# Side-chain replacements in a minibinder against a bacterial antibiotic biosynthesis monooxygenase

The site considered here, on a bacterial antibiotic biosynthesis monooxygenase, poses a problem of mixed chemistry. Its helices and strands present nonpolar side chains alongside arginine, lysine and glutamine. A binder must cover the former while leaving the latter either in water or with suitable polar partners.

Target sequence: MIVEYIRYSIPEDGRDAFVDAYERAARALAASQHCLTYELSSCDEDPSQYVLRIEWDSSKGHLEGFRRSEHFRAFLPHIQPYVKAIAEMRHYTPTRVAGAGGGHASG

Starting sequence of the 84-residue helical minibinder: MLSAEELFSRLFDKVMYLVEGDFSDDVYSEAKELADEIIEQGASIDDLAEFFKKRMDQKDANAVFFMIEGFMSVPAYSFRKRLE

In silico complex, binder last:
Amino acid sequence: MIVEYIRYSIPEDGRDAFVDAYERAARALAASQHCLTYELSSCDEDPSQYVLRIEWDSSKGHLEGFRRSEHFRAFLPHIQPYVKAIAEMRHYTPTRVAGAGGGHASG
Amino acid sequence: MLSAEELFSRLFDKVMYLVEGDFSDDVYSEAKELADEIIEQGASIDDLAEFFKKRMDQKDANAVFFMIEGFMSVPAYSFRKRLE
Repeated sequence: MIVEYIRYSIPEDGRDAFVDAYERAARALAASQHCLTYELSSCDEDPSQYVLRIEWDSSKGHLEGFRRSEHFRAFLPHIQPYVKAIAEMRHYTPTRVAGAGGGHASG
Repeated sequence: MLSAEELFSRLFDKVMYLVEGDFSDDVYSEAKELADEIIEQGASIDDLAEFFKKRMDQKDANAVFFMIEGFMSVPAYSFRKRLE
């Protein structure tokens, strides 16, 4: 499993449209067997900044599976207006430090 | 028979069509075929990145490497790092 972070810088007048576009694009992520989770978050300290967090089953699953699939072709038109707003994109391997915090322990 | 430089140039043109919003099957399929040929020839990823750096507006670097990432099976960060 790998985690991809894509950070966008979005002007104020485009923010609602950006989230709407990603909601539509996320249907393609949800359809992909390689995508485990996705989450788009806005930055409280700087509202122009957004981070998309995607968990992929593997780097090969992302780059060869998803990126070369019909799902990527369905995904791309929705987010293409924003690709020039990408400020950073990186892949991360989870370490052994992961878990559910005390807030999830109730049952 | 195409040289690596000709393949780089043609791939760059297709990638820029995608960056500008042309998602026709011809553009996507042609980009994939060009990238597969570059990989098959064993062409240098460093040379590809350098070629792209010379051709593109630097403000577009993340978009360009976002589009190429799947075709070349190399993370966009790897291309951007080579250009820094």

All structures and binding effects described here are computed predictions, not experimental findings. Each variant makes a single replacement in the binder and is compared with the running best, which is initially the starting design.

## 1. Ala63Trp

Ala63, in binder helix 4, rests against target Val83 and Lys84. The Ala63Trp variant is predicted to be much the weaker binder and is set aside. Tryptophan touches the same residues, but binder Glu20 and Asp60 lose their salt bridges to target Lys84, and binder Met67 leaves target Val83. The bulky indole probably forces the neighbouring surfaces apart.

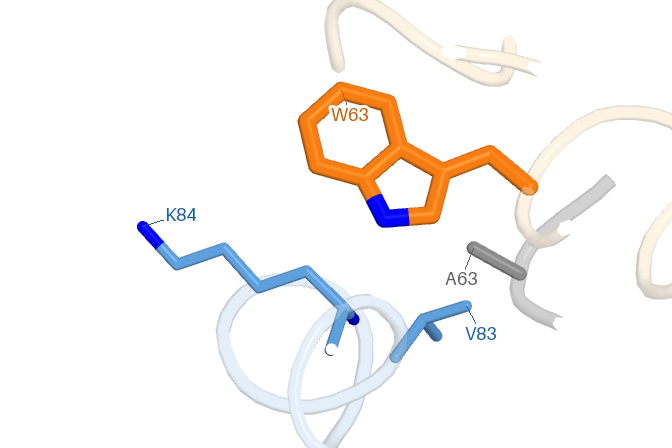
Ala63Trp beside target Val83 and Lys84, with the old side chain in gray, the new one in orange and target residues in blue. Each close-up shows one of several predicted models, with close polar atoms joined by dashes; a bond that most other predictions lack is treated as absent in the text.

## 2. Phe23Tyr

Phe23, in the loop after binder helix 1, lies against target Leu76, Pro77 and Gln80. The prediction for Phe23Tyr is improved binding, and it becomes the running best. The ring keeps its partners, and binder Tyr28 reaches target Leu76. Backbone hydrogen bonding to target Gln80 passes from binder Val19 to Leu18 and Gly21, while binder Glu20 loses its salt bridge. The hydroxyl has no evident partner, so the benefit may come from a resettling of the loop.

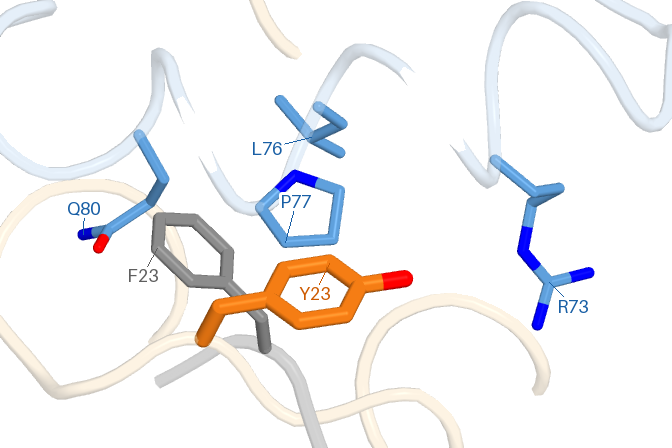
Phe23Tyr, with the old binder superimposed on the new pose, near target Arg73, Leu76, Pro77 and Gln80.

## 3. Met67Arg

Met67, in binder helix 4, contacts target Leu76, Gln80 and Val83. The Met67Arg change greatly hurts predicted binding and is not kept. Arginine still touches Leu76 and forms a hydrogen bond to Gln80, but gives up Val83. That bond probably cannot repay the cost of bringing a charge onto a nonpolar patch.

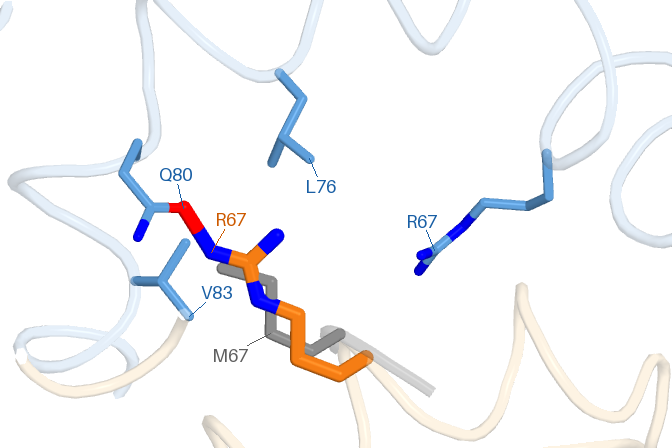
Met67Arg with target Arg67, Leu76, Gln80 and Val83.

## 4. Ala76Ile

Ala76, in binder helix 5, has no persistent target contact in the running best. The Ala76Ile variant is computed to bind neither more strongly nor more weakly, so alanine stays. Isoleucine reaches target Leu63, but this contact may be too peripheral to matter.

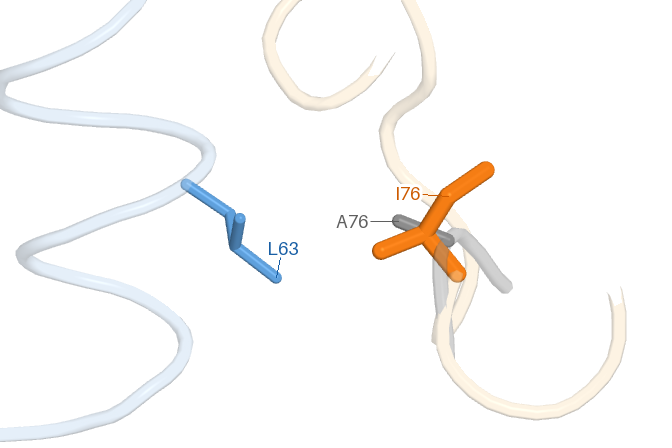
Ala76Ile with target Leu63.

## 5. Ala63Thr

Threonine replaces binder Ala63, whose methyl group meets target Val83 and Lys84. The modelled result of Ala63Thr is much poorer binding, and the running best stands. Threonine keeps both contacts and adds a hydrogen bond to the Val83 backbone, while binder Glu20 regains its salt bridge to target Lys84. These gains do not explain the result. A branched side chain may fit badly here, and threonine also favors a helix less than alanine does.

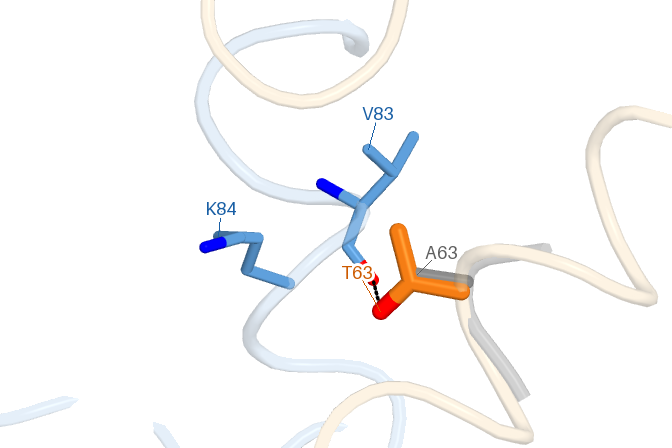
Ala63Thr with target Val83 and Lys84.

## 6. Phe66Thr

Phe66, in binder helix 4, touches target Ile6, Leu76, Val83, Ile86 and Met89, and its backbone hydrogen-bonds to target Arg67. The Phe66Thr change is predicted to hurt binding and is dropped. The backbone bond survives, but of the nonpolar partners only Val83 remains, and binder Glu69 loses its salt bridge to target Arg67. Threonine appears too small to span the hydrophobic surface that the ring covers.

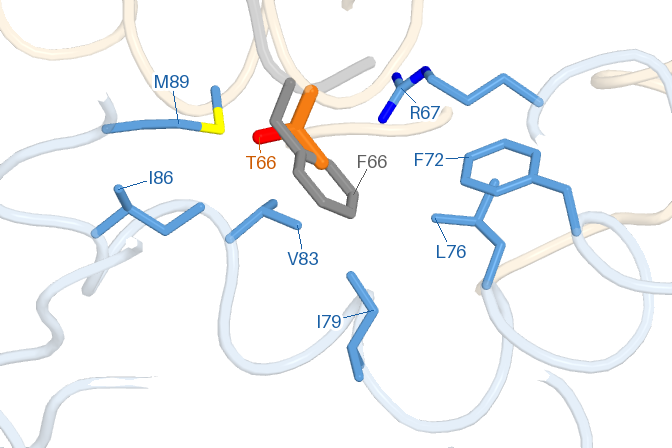
Phe66Thr with target Arg67, Phe72, Leu76, Ile79, Val83, Ile86 and Met89.

## 7. Asn62Leu

Asn62, in binder helix 4, touches target Ile86 and hydrogen-bonds to the target backbone at Ile86 and Ala87. For Asn62Leu, computed binding is essentially unaffected, and asparagine is retained. Leucine lies along target Ile86, Ala87 and Glu88, while binder Phe71 loses a backbone hydrogen bond to target Arg68. Broader surface contact may offset the missing polar bonds.

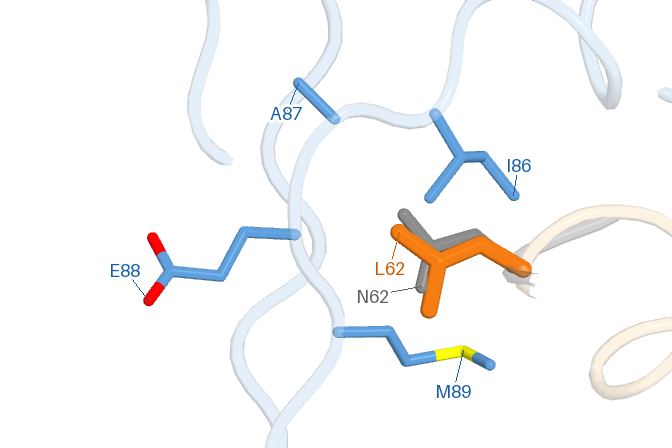
Asn62Leu with target Ile86, Ala87, Glu88 and Met89.

## 8. Arg80Gln

Arg80, in binder helix 5, hydrogen-bonds to the backbone of target Met89 and sits near the like charge of target Arg90. The Arg80Gln change is neutral for predicted binding and is not adopted. Glutamine preserves the hydrogen bond and removes the charge, which suggests that the repulsion costs little, perhaps because water screens it.

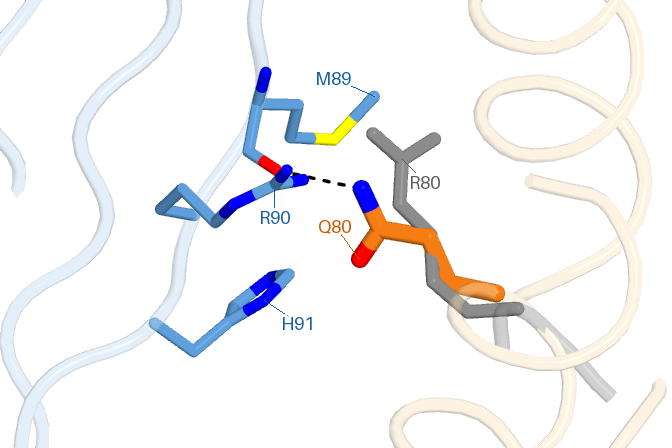
Arg80Gln with target Met89, Arg90 and His91.

## 9. Phe65Ala

Phe65, in binder helix 4, leans on target Met89 and His91. The Phe65Ala variant is predicted to be the stronger binder and becomes the running best, carrying Tyr23 with it. Alanine only grazes Met89, which binder Ala76 now contacts. Binder Arg80 loses both its hydrogen bond and its proximity to target Arg90. Removing the ring plausibly lets helix 5 settle more comfortably against the target strand, so a side chain in contact is not necessarily a useful one.

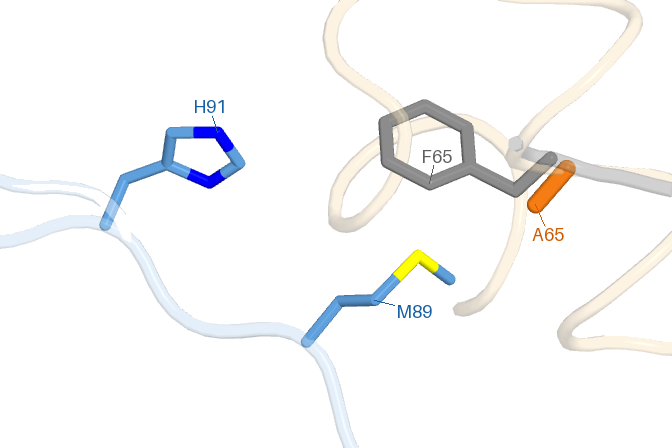
Phe65Ala with target Met89 and His91.

## 10. Asp22Lys

Asp22, in the loop after binder helix 1, makes only marginal contact with target Gln80. The prediction for Asp22Lys is unchanged binding, so aspartate remains. Lysine is just as loosely engaged, which probably explains why reversing the charge matters so little.

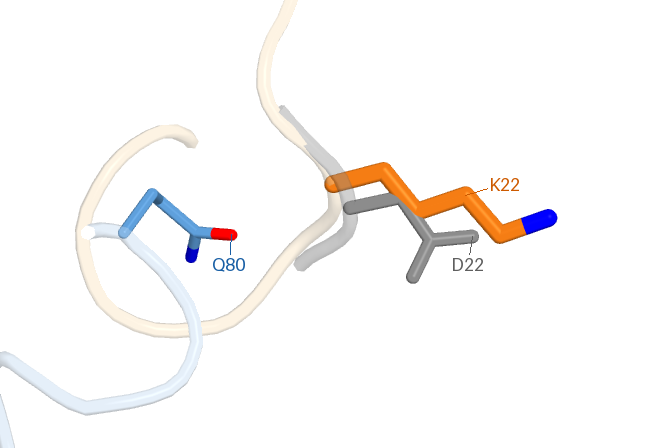
Asp22Lys with target Gln80.

## 11. Met67Asp

Aspartate replaces binder Met67, which in the running best lies against target Leu76 and Val83. The Met67Asp change severely hurts modelled binding and is discarded. Aspartate loses both contacts and merely brushes target Arg67. Polar links from binder Gly21, Ser29 and Asp36 to target Gln80, Arg73 and Arg68, respectively, also disappear. Since either charge fares badly here, the position seems to need nonpolar character.

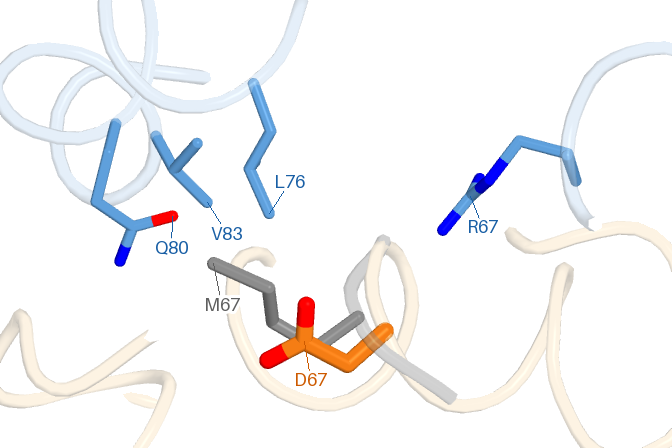
Met67Asp with target Arg67, Leu76, Gln80 and Val83.

## 12. Gly21Glu

Gly21, in the loop after binder helix 1, forms a backbone hydrogen bond to target Gln80. The Gly21Glu variant is expected to bind about as well as the running best, which stays in place. Glutamate loses the bond and scarcely meets Gln80, suggesting that this particular link is dispensable.

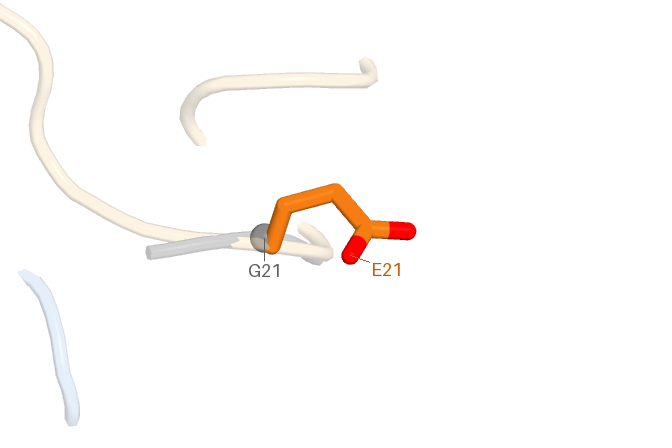
Gly21Glu, with no target residue near enough to be drawn.

## 13. Ser24Asp

Ser24, in the same binder loop, has no lasting contact with the target. The computed result of Ser24Asp is no real change in binding, and serine is kept. Aspartate finds no partner either, and its charge presumably stays in water.

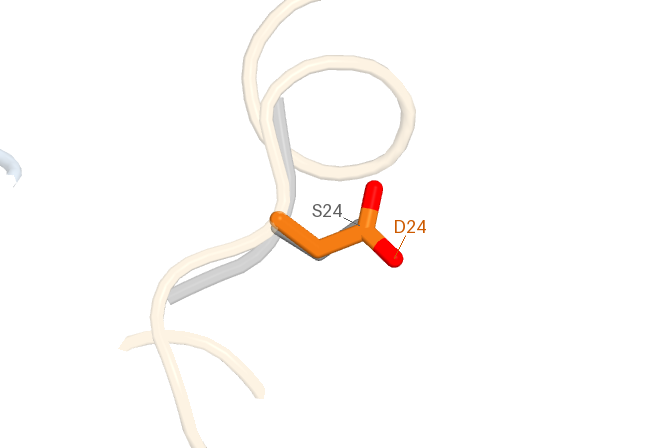
Ser24Asp, with no target residue near enough to be drawn.

## 14. Ala63Glu

Glutamate replaces binder Ala63, the helix 4 residue facing target Val83 and Lys84. The Ala63Glu change is predicted to hurt binding greatly and is not carried forward. Glutamate keeps both contacts and forms a salt bridge with Lys84, but binder Val19 separates from that lysine and binder Gly21 loses its bond to target Gln80. With aromatic, polar and acidic replacements all faring poorly, limited space is the likeliest common cause.

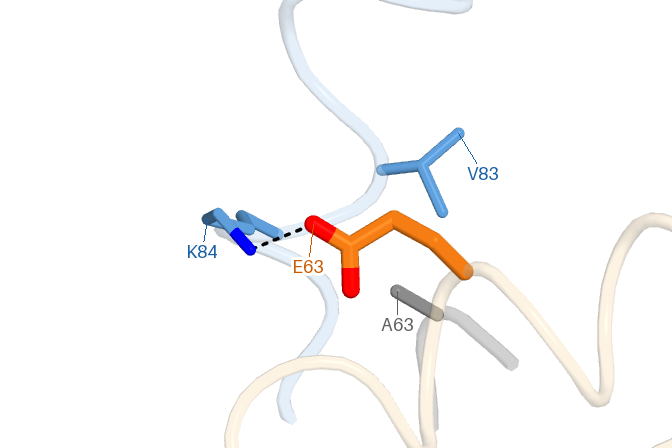
Ala63Glu with target Val83 and Lys84.

## 15. Asp22Ala

Alanine replaces binder Asp22, the loop residue that skims target Gln80. The Ala-containing variant is modelled as neither stronger nor weaker in binding, so the running best is unchanged. Contact with Gln80 remains faint. Together with the lysine result, this suggests that the side chain contributes little to the interface.

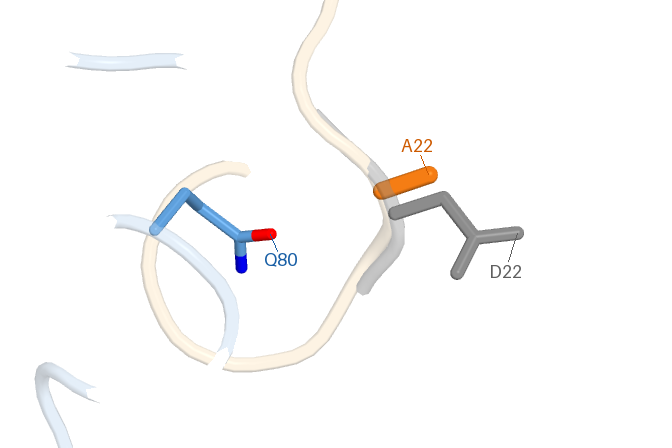
Asp22Ala with target Gln80.

## 16. Glu20Asp

Glu20, in binder helix 1, has only a glancing contact with target Lys84 in the running best. For Glu20Asp, predicted binding is unaffected, and glutamate stays. The shorter aspartate does form a salt bridge with Lys84, but such a pair probably gains little over the hydration of its separate charges.

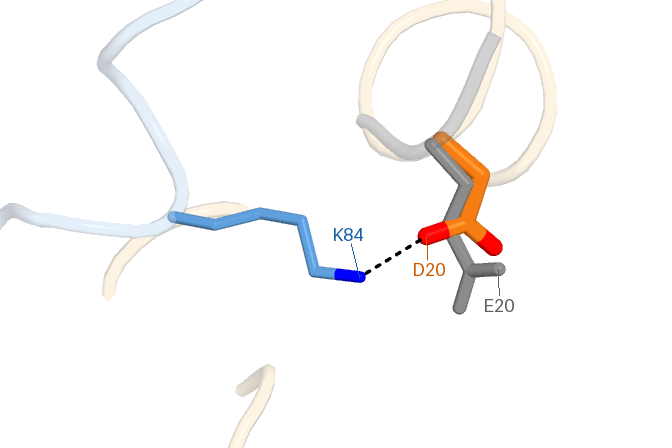
Glu20Asp with target Lys84.

## 17. Val19Trp

Val19, in binder helix 1, sits against target Lys84. The Val19Trp change sharply hurts computed binding and is set aside. The new residue keeps that contact and gains a backbone hydrogen bond to target Gln80, but binder Met67 loses target Val83. As with Ala63Trp, the large ring may disturb the neighbouring nonpolar fit.

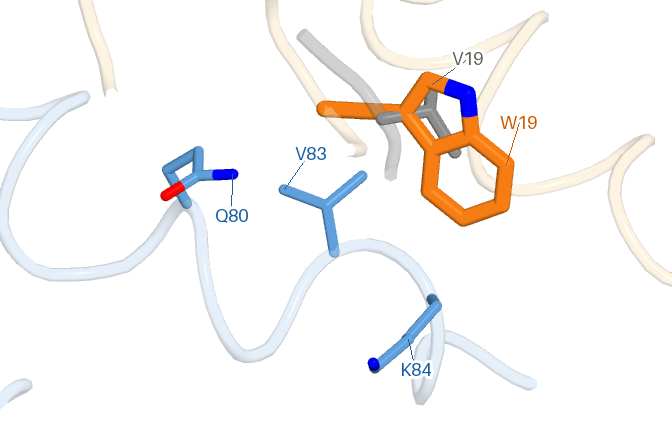
Val19Trp with target Gln80, Val83 and Lys84.

## The best design and what the target favors

The best design of the series combines Phe23Tyr and Phe65Ala. It is predicted to bind far better than the starting design, and its interface is modelled with confidence.

Final sequence: MLSAEELFSRLFDKVMYLVEGDYSDDVYSEAKELADEIIEQGASIDDLAEFFKKRMDQKDANAVAFMIEGFMSVPAYSFRKRLE

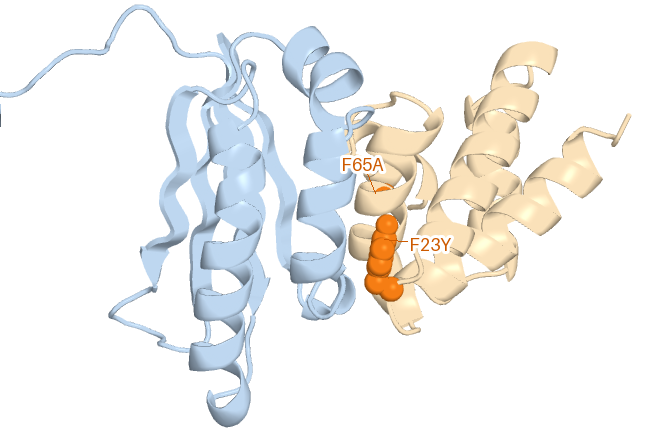
The whole final complex, with the target in pale blue, the binder in pale orange and the side chains that differ from the start as orange spheres.

The predictions favor a closely fitted nonpolar core on binder helix 4. Position 66 suits a large hydrophobic ring that reaches target Phe72, Val83, Ile86 and Met89. Position 67 suits an uncharged, nonpolar chain such as methionine over target Leu76 and Val83. Alanine is preferred at position 63, against target Val83 and Lys84, and it outranks phenylalanine at position 65. Beside this core, the predictions favor tyrosine over phenylalanine at binder position 23, and compact valine over tryptophan at position 19.

Polar contacts surround the core, including salt bridges from binder Asp25, Asp36 and Glu69 to target Arg73, Arg68 and Arg67, respectively, although no variant tests these directly. The replacements tried at binder positions 20, 21, 22, 24, 62, 76 and 80 make little predicted difference. What the predictions disfavor is added bulk at 19 or 63, charge at 67 and a small polar residue at 66. At positions 19, 63 and 67, a new hydrogen bond or salt bridge does not make up for what appears to be a poorer fit.